Biochemist: The target is bacterial 6,7-dimethyl-8-ribityllumazine synthase, an enzyme of riboflavin biosynthesis. The binder is a nanobody.

Target sequence: MARIFEGGLSGEGARFGLVVSRFNELITRPLLEGALGALRRHGVREEDVDVAWVPGAFEIPVVAQKMAESGRYNAVVALGAVIRGATPHFDYVAGEAAKGVAAAALKTGVPVIFGVLTTDTIEQAVERAGTKGGNKGWDAAVSAVEMADLMRRLSRAVEEDGHRVVEQ

Starting nanobody: QWQLVESGGGLVQAGGSLRLSCTASGFSIRNLLAGWYRQTAGNEREWVAFITGSGFTAYADSVKGRFTISRDNAKNTVYLQMNSLKPEDTAVYYCATIDILAYSPASWGQGTPVTVSS

What does the site look like?

Structural biologist: It spans two helices and their neighbouring loops. One stretch of the target carries L26, I27 and P30, and the other I122, V126 and the acidic E123 and E127. Numbering is sequential along each chain, without an antibody scheme. All structures and outcomes here are computed predictions, not measurements.

Biochemist: Each step is compared with the best design so far, the reference. Would swapping the start for the S54K variant improve predicted binding?

Structural biologist: Yes, greatly, and it becomes the reference. In CDR2, S54 hydrogen-bonds to target E123, whereas lysine only grazes it. Elsewhere, binder E44 gains a salt bridge to target R29, and binder W108 loses contact with target L26. A positive charge may suit this acidic patch, though the direct contacts hardly explain so large a gain.

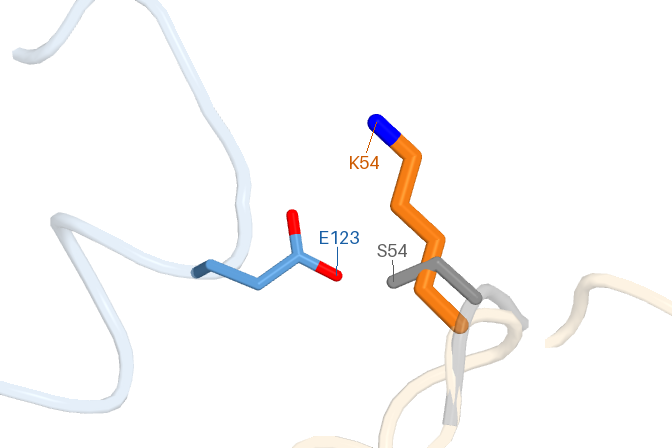
S54K near target E123, with the old side chain gray, the new one orange and target residues blue. Here and below, any dashes link polar atoms that lie close in one sampled model; the discussion ignores those that don't recur across predictions.

Biochemist: Is predicted binding preserved with L101F+A106M?

Structural biologist: No, it's sharply reduced. In CDR3, L101 rests against target A86, and A106 skims target E25 and L26. The variant has no reliable pose. Larger side chains may crowd the interface, but neither mutation can be blamed alone.

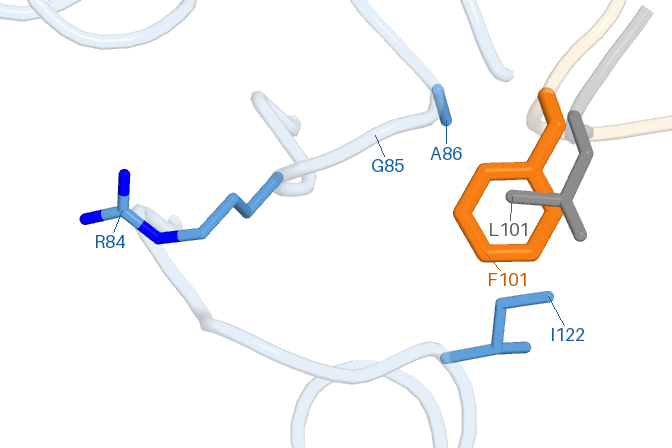
L101F overlaid on the reference pose, with target R84, G85, A86 and I122.

Biochemist: If F56N were the only difference, would modelled binding stay the same?

Structural biologist: No, it would fall steeply. F56 in CDR2 lies across target E123, V126 and E127, while asparagine scarcely reaches the glutamates. The ring probably provides broad nonpolar cover that a small amide cannot, and packing gained elsewhere doesn't compensate.

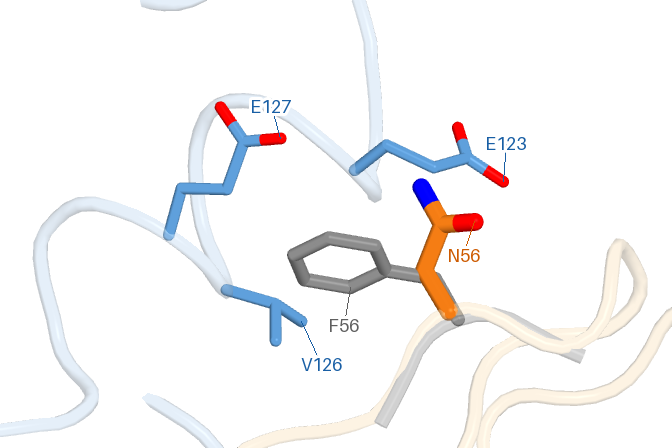
F56N with target E123, V126 and E127.

Biochemist: Summarise the predicted consequence of Y103I.

Structural biologist: Much weaker binding. Y103 in CDR3 contacts target F23 and P88, and with isoleucine the nanobody cannot be placed confidently. A side chain that branches close to the backbone may suit this loop poorly.

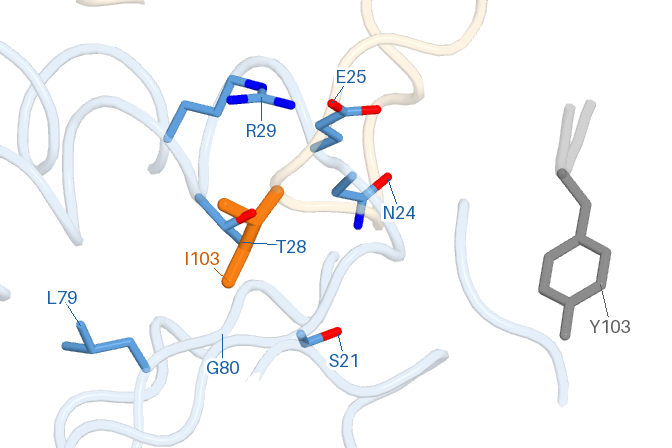
Y103I overlaid on the reference pose, with target residues including N24, E25 and R29.

Biochemist: What does L33E+Y103W do to predicted affinity?

Structural biologist: It reduces it greatly. L33 in CDR1 sits against target L26 and I27, and binder Y103 against target F23 and P88. No dependable complex emerges after the change. Charge on a hydrophobic patch is a plausible cause, but the tryptophan could contribute too.

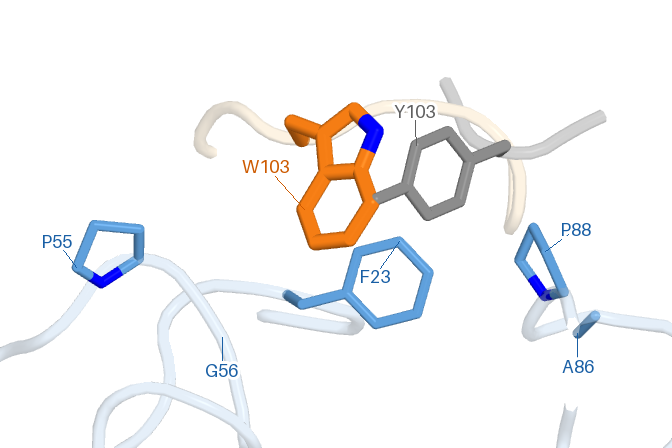
Y103W overlaid on the reference pose, with target residues including F23, A86 and P88.

Biochemist: Good or bad for modelled binding: A106H?

Structural biologist: Very bad. Alanine only brushes target E25 and L26, and histidine leaves the pose uncertain. Space may be limited here, which would also fit the earlier methionine variant.

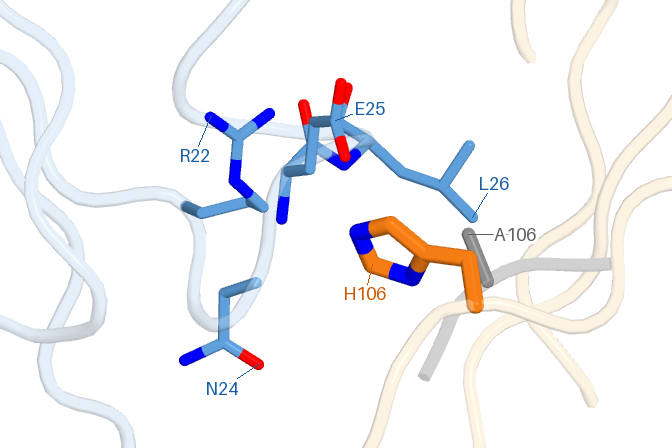
A106H with target R22, N24, E25 and L26.

Biochemist: Would replacing the reference with the A58W variant improve our hit?

Structural biologist: No, it's predicted to be a large setback. A58 in CDR2 hardly meets target V126. Tryptophan reaches target E123, V126 and E127 and hydrogen-bonds to T131. However, binder F56 loses its packing against target V126 and E127, and binder F50 loses target I27. The new ring seems to make its contacts at its neighbours' expense.

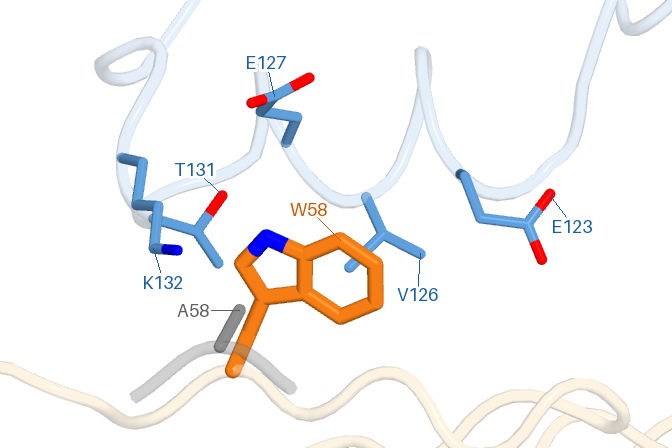
A58W with target E123, V126, E127, T131 and K132.

Biochemist: Does predicted binding hold up with K54V+I98V?

Structural biologist: No, it's reduced. V54 sits more closely against target E123 than lysine does, and position 98 in CDR3 touches target L26 with either side chain. Losing the positive charge or trimming the CDR3 residue could be responsible, and this step doesn't separate them.

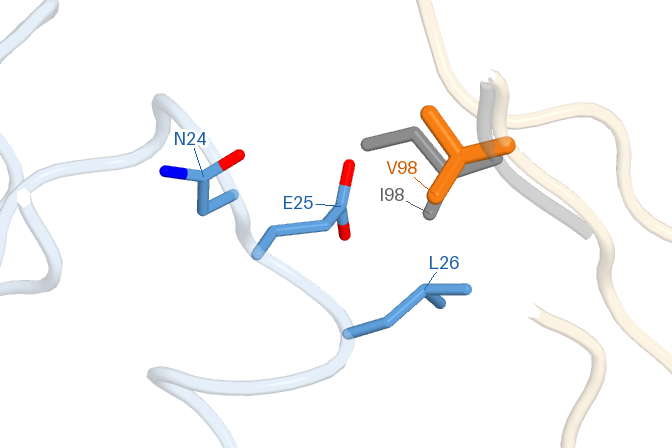
I98V with target N24, E25 and L26.

Biochemist: With A96D alone, would computed binding remain the same?

Structural biologist: No, it would drop heavily. A96, at the base of CDR3, lies against target L26, and the aspartate variant finds no convincing pose. Burying a carboxylate beside leucine probably strips away its water without offering a polar partner.

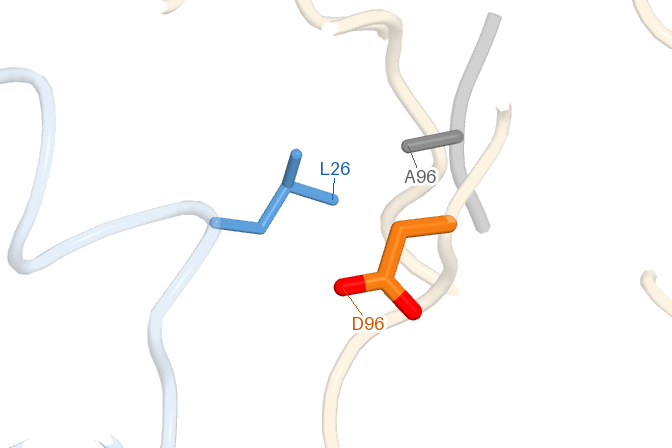
A96D with target L26.

Biochemist: Sum up the prediction for L33I+Y59W.

Structural biologist: Greatly reduced binding. Binder L33 contacts target L26 and I27, while Y59 in CDR2 just reaches target G130 and T131. The variant's placement is too uncertain to show whether the altered branching or the larger ring is at fault.

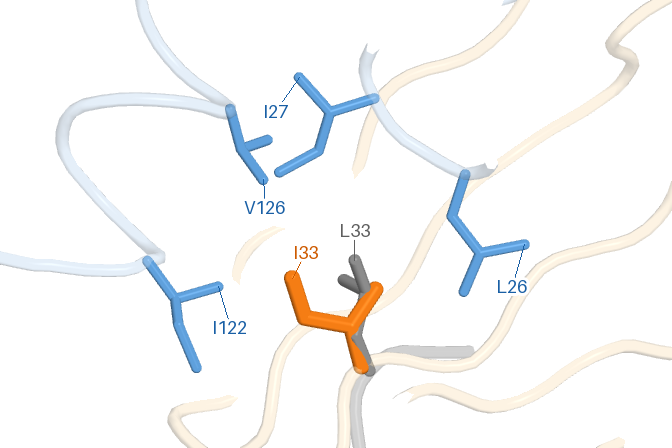
L33I with target L26, I27, I122 and V126.

Biochemist: What does F56R do to expected affinity?

Structural biologist: It lowers it sharply. The ring's packing on target E123, V126 and E127 gives way to an unresolved pose. Arginine could complement the glutamates, but together with F56N this suggests that nonpolar packing matters more here.

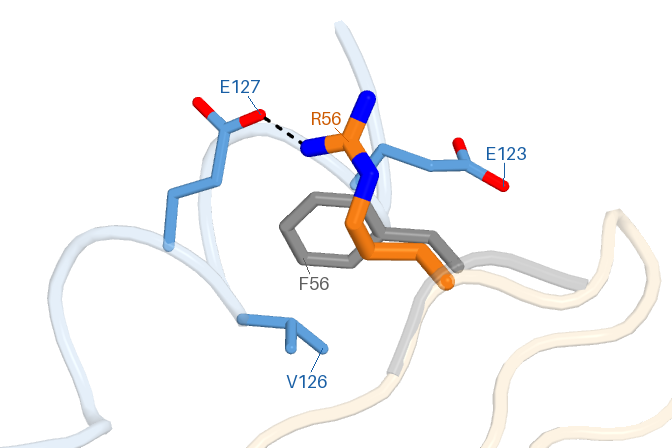
F56R with target E123, V126 and E127.

Biochemist: Is L33D good or bad for predicted binding?

Structural biologist: Bad, by a wide margin. Leucine covers target L26 and I27, and aspartate yields no trustworthy complex. This time the acidic mutation stands alone, supporting the idea that this patch needs a hydrophobic partner.

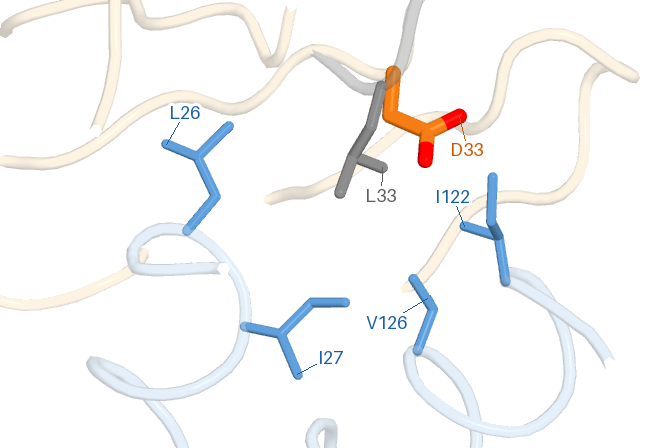
L33D overlaid on the reference pose, with target L26, I27, I122 and V126.

Biochemist: Would trading the reference for F50R+L101T be an improvement?

Structural biologist: No, a major predicted setback. F50 in CDR2 contacts target L26, I27, P30 and V126, and binder L101 meets target A86. The variant has no settled pose. Arginine amid those nonpolar residues looks costly, though the threonine's share is unknown.

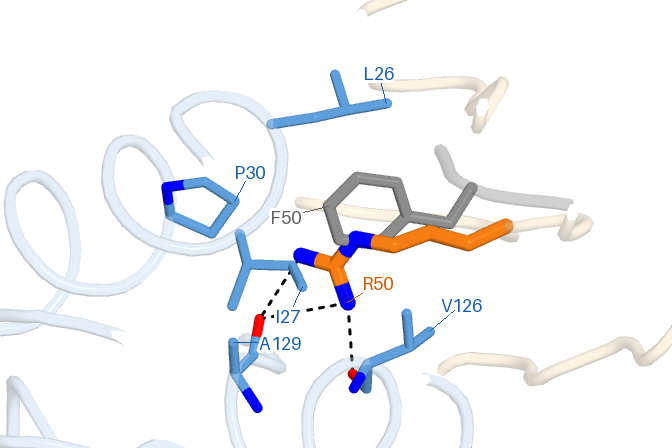
F50R with target L26, I27, P30, V126 and A129.

Biochemist: Is modelled binding preserved with I98E?

Structural biologist: Preserved and improved, so I98E joins S54K in the reference. Isoleucine simply leans on target L26. Glutamate keeps that contact, adds packing against target N24 and hydrogen-bonds to the backbone of N24, E25 and L26. Backbone NH groups at the start of a helix are good partners for a carboxylate. That probably outweighs losing binder E44's salt bridge and CDR3 contacts with target A86 and P88. Binder W108 also regains target L26.

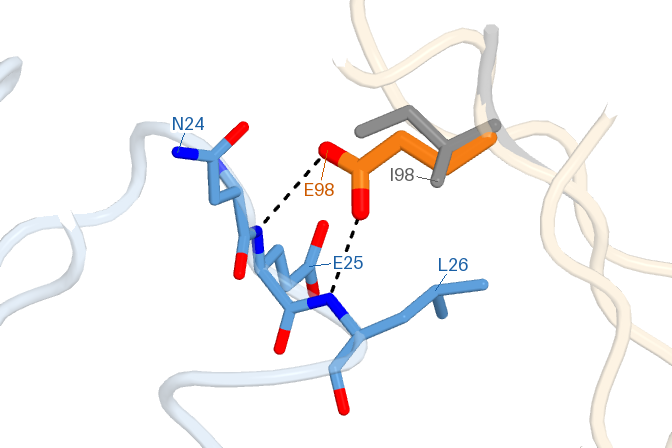
I98E with target N24, E25 and L26.

Biochemist: If F50L+Y103G were the only difference, would predicted binding be unchanged?

Structural biologist: No, it would increase, and both mutations enter the reference. L50 keeps target L26 and V126 but gives up I27 and P30. G103 retains only a trace of tyrosine's contact with target F23. These losses don't explain the gain. An easier fit or a freer CDR3 is possible, but neither mutation is tested alone.

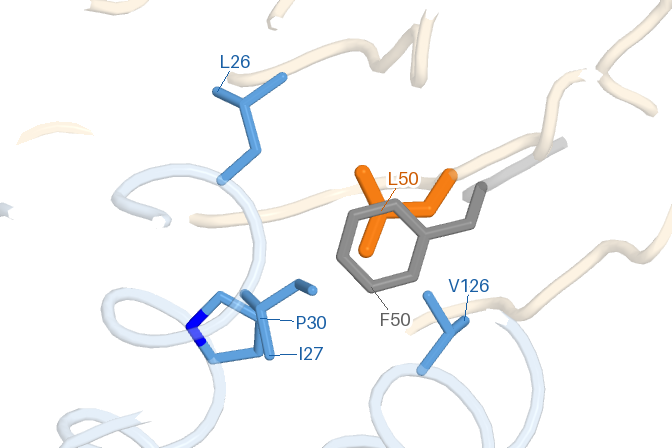
F50L with target L26, I27, P30 and V126.

Biochemist: Summarise the computed effect of L33F.

Structural biologist: Far weaker binding. Phenylalanine keeps leucine's contacts with target L26 and I27 and adds I122 and V126, so the contacts alone don't account for it. The ring may be too bulky for the space between the helices.

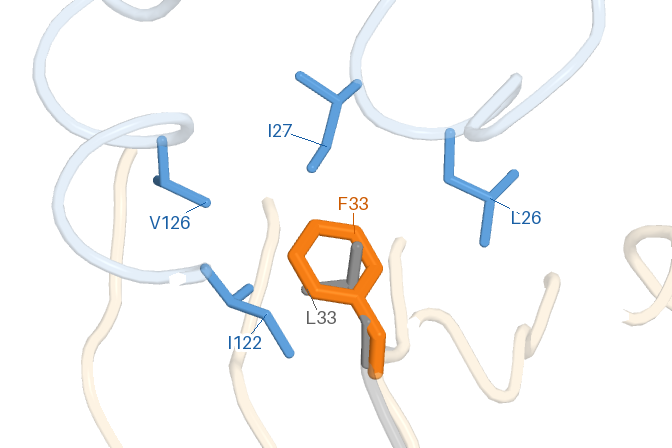
L33F with target L26, I27, I122 and V126.

Biochemist: What does T52Y do to predicted affinity?

Structural biologist: It reduces it. T52 in CDR2 hydrogen-bonds to target E123 and contacts V126. Tyrosine lies against target I122 and E123 without that bond, and binder K54 loses its packing on E123. Binder E44 recovers its salt bridge, but binder E46 approaches the like-charged target E33. The lost hydrogen bond is a likely contributor.

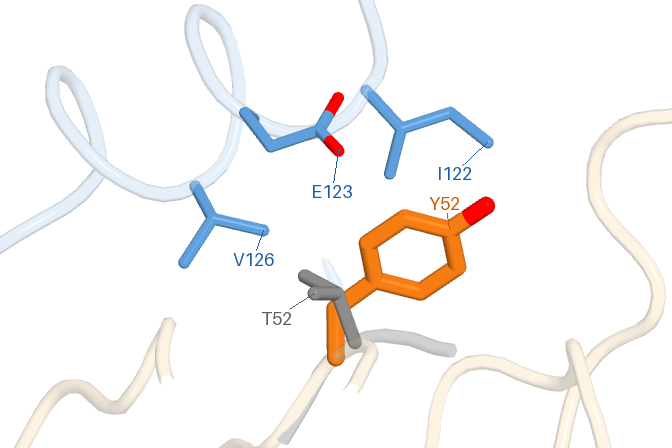
T52Y with target I122, E123 and V126.

Biochemist: Which design comes out best?

Structural biologist: The one carrying S54K+I98E+F50L+Y103G. It is predicted to bind far better than the start, with a confidently modelled interface.

Final sequence: QWQLVESGGGLVQAGGSLRLSCTASGFSIRNLLAGWYRQTAGNEREWVALITGKGFTAYADSVKGRFTISRDNAKNTVYLQMNSLKPEDTAVYYCATEDILAGSPASWGQGTPVTVSS

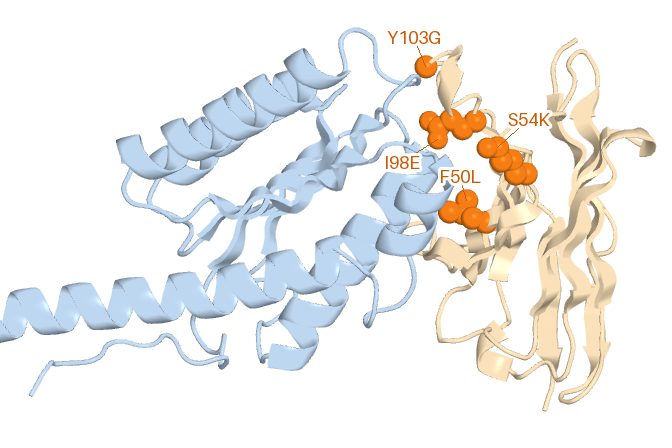
The whole final complex, with the target pale blue, the binder pale orange and side chains that differ from the start as orange spheres.

Biochemist: So what does this target want from a binder?

Structural biologist: The predictions favor a snug, largely nonpolar enclosure for target L26, formed by binder L33, Y37, L50, A96, A106 and W108. Leucine fares best at 33, and alanine at 96 and 106. They also favor well-placed polar groups: glutamate at 98 for the backbone of target N24 to L26, and threonine at 52 with lysine at 54 beside target E123. Phenylalanine suits 56, over target V126. Leucine at 50 and glycine at 103 are supported only as a pair.

They disfavor acidic residues at binder positions 33 and 96, polar replacements at 56, and extra bulk at 33, 52, 58 and 106. A larger side chain that touches more of this target can still lower predicted binding, so check what its neighbours lose.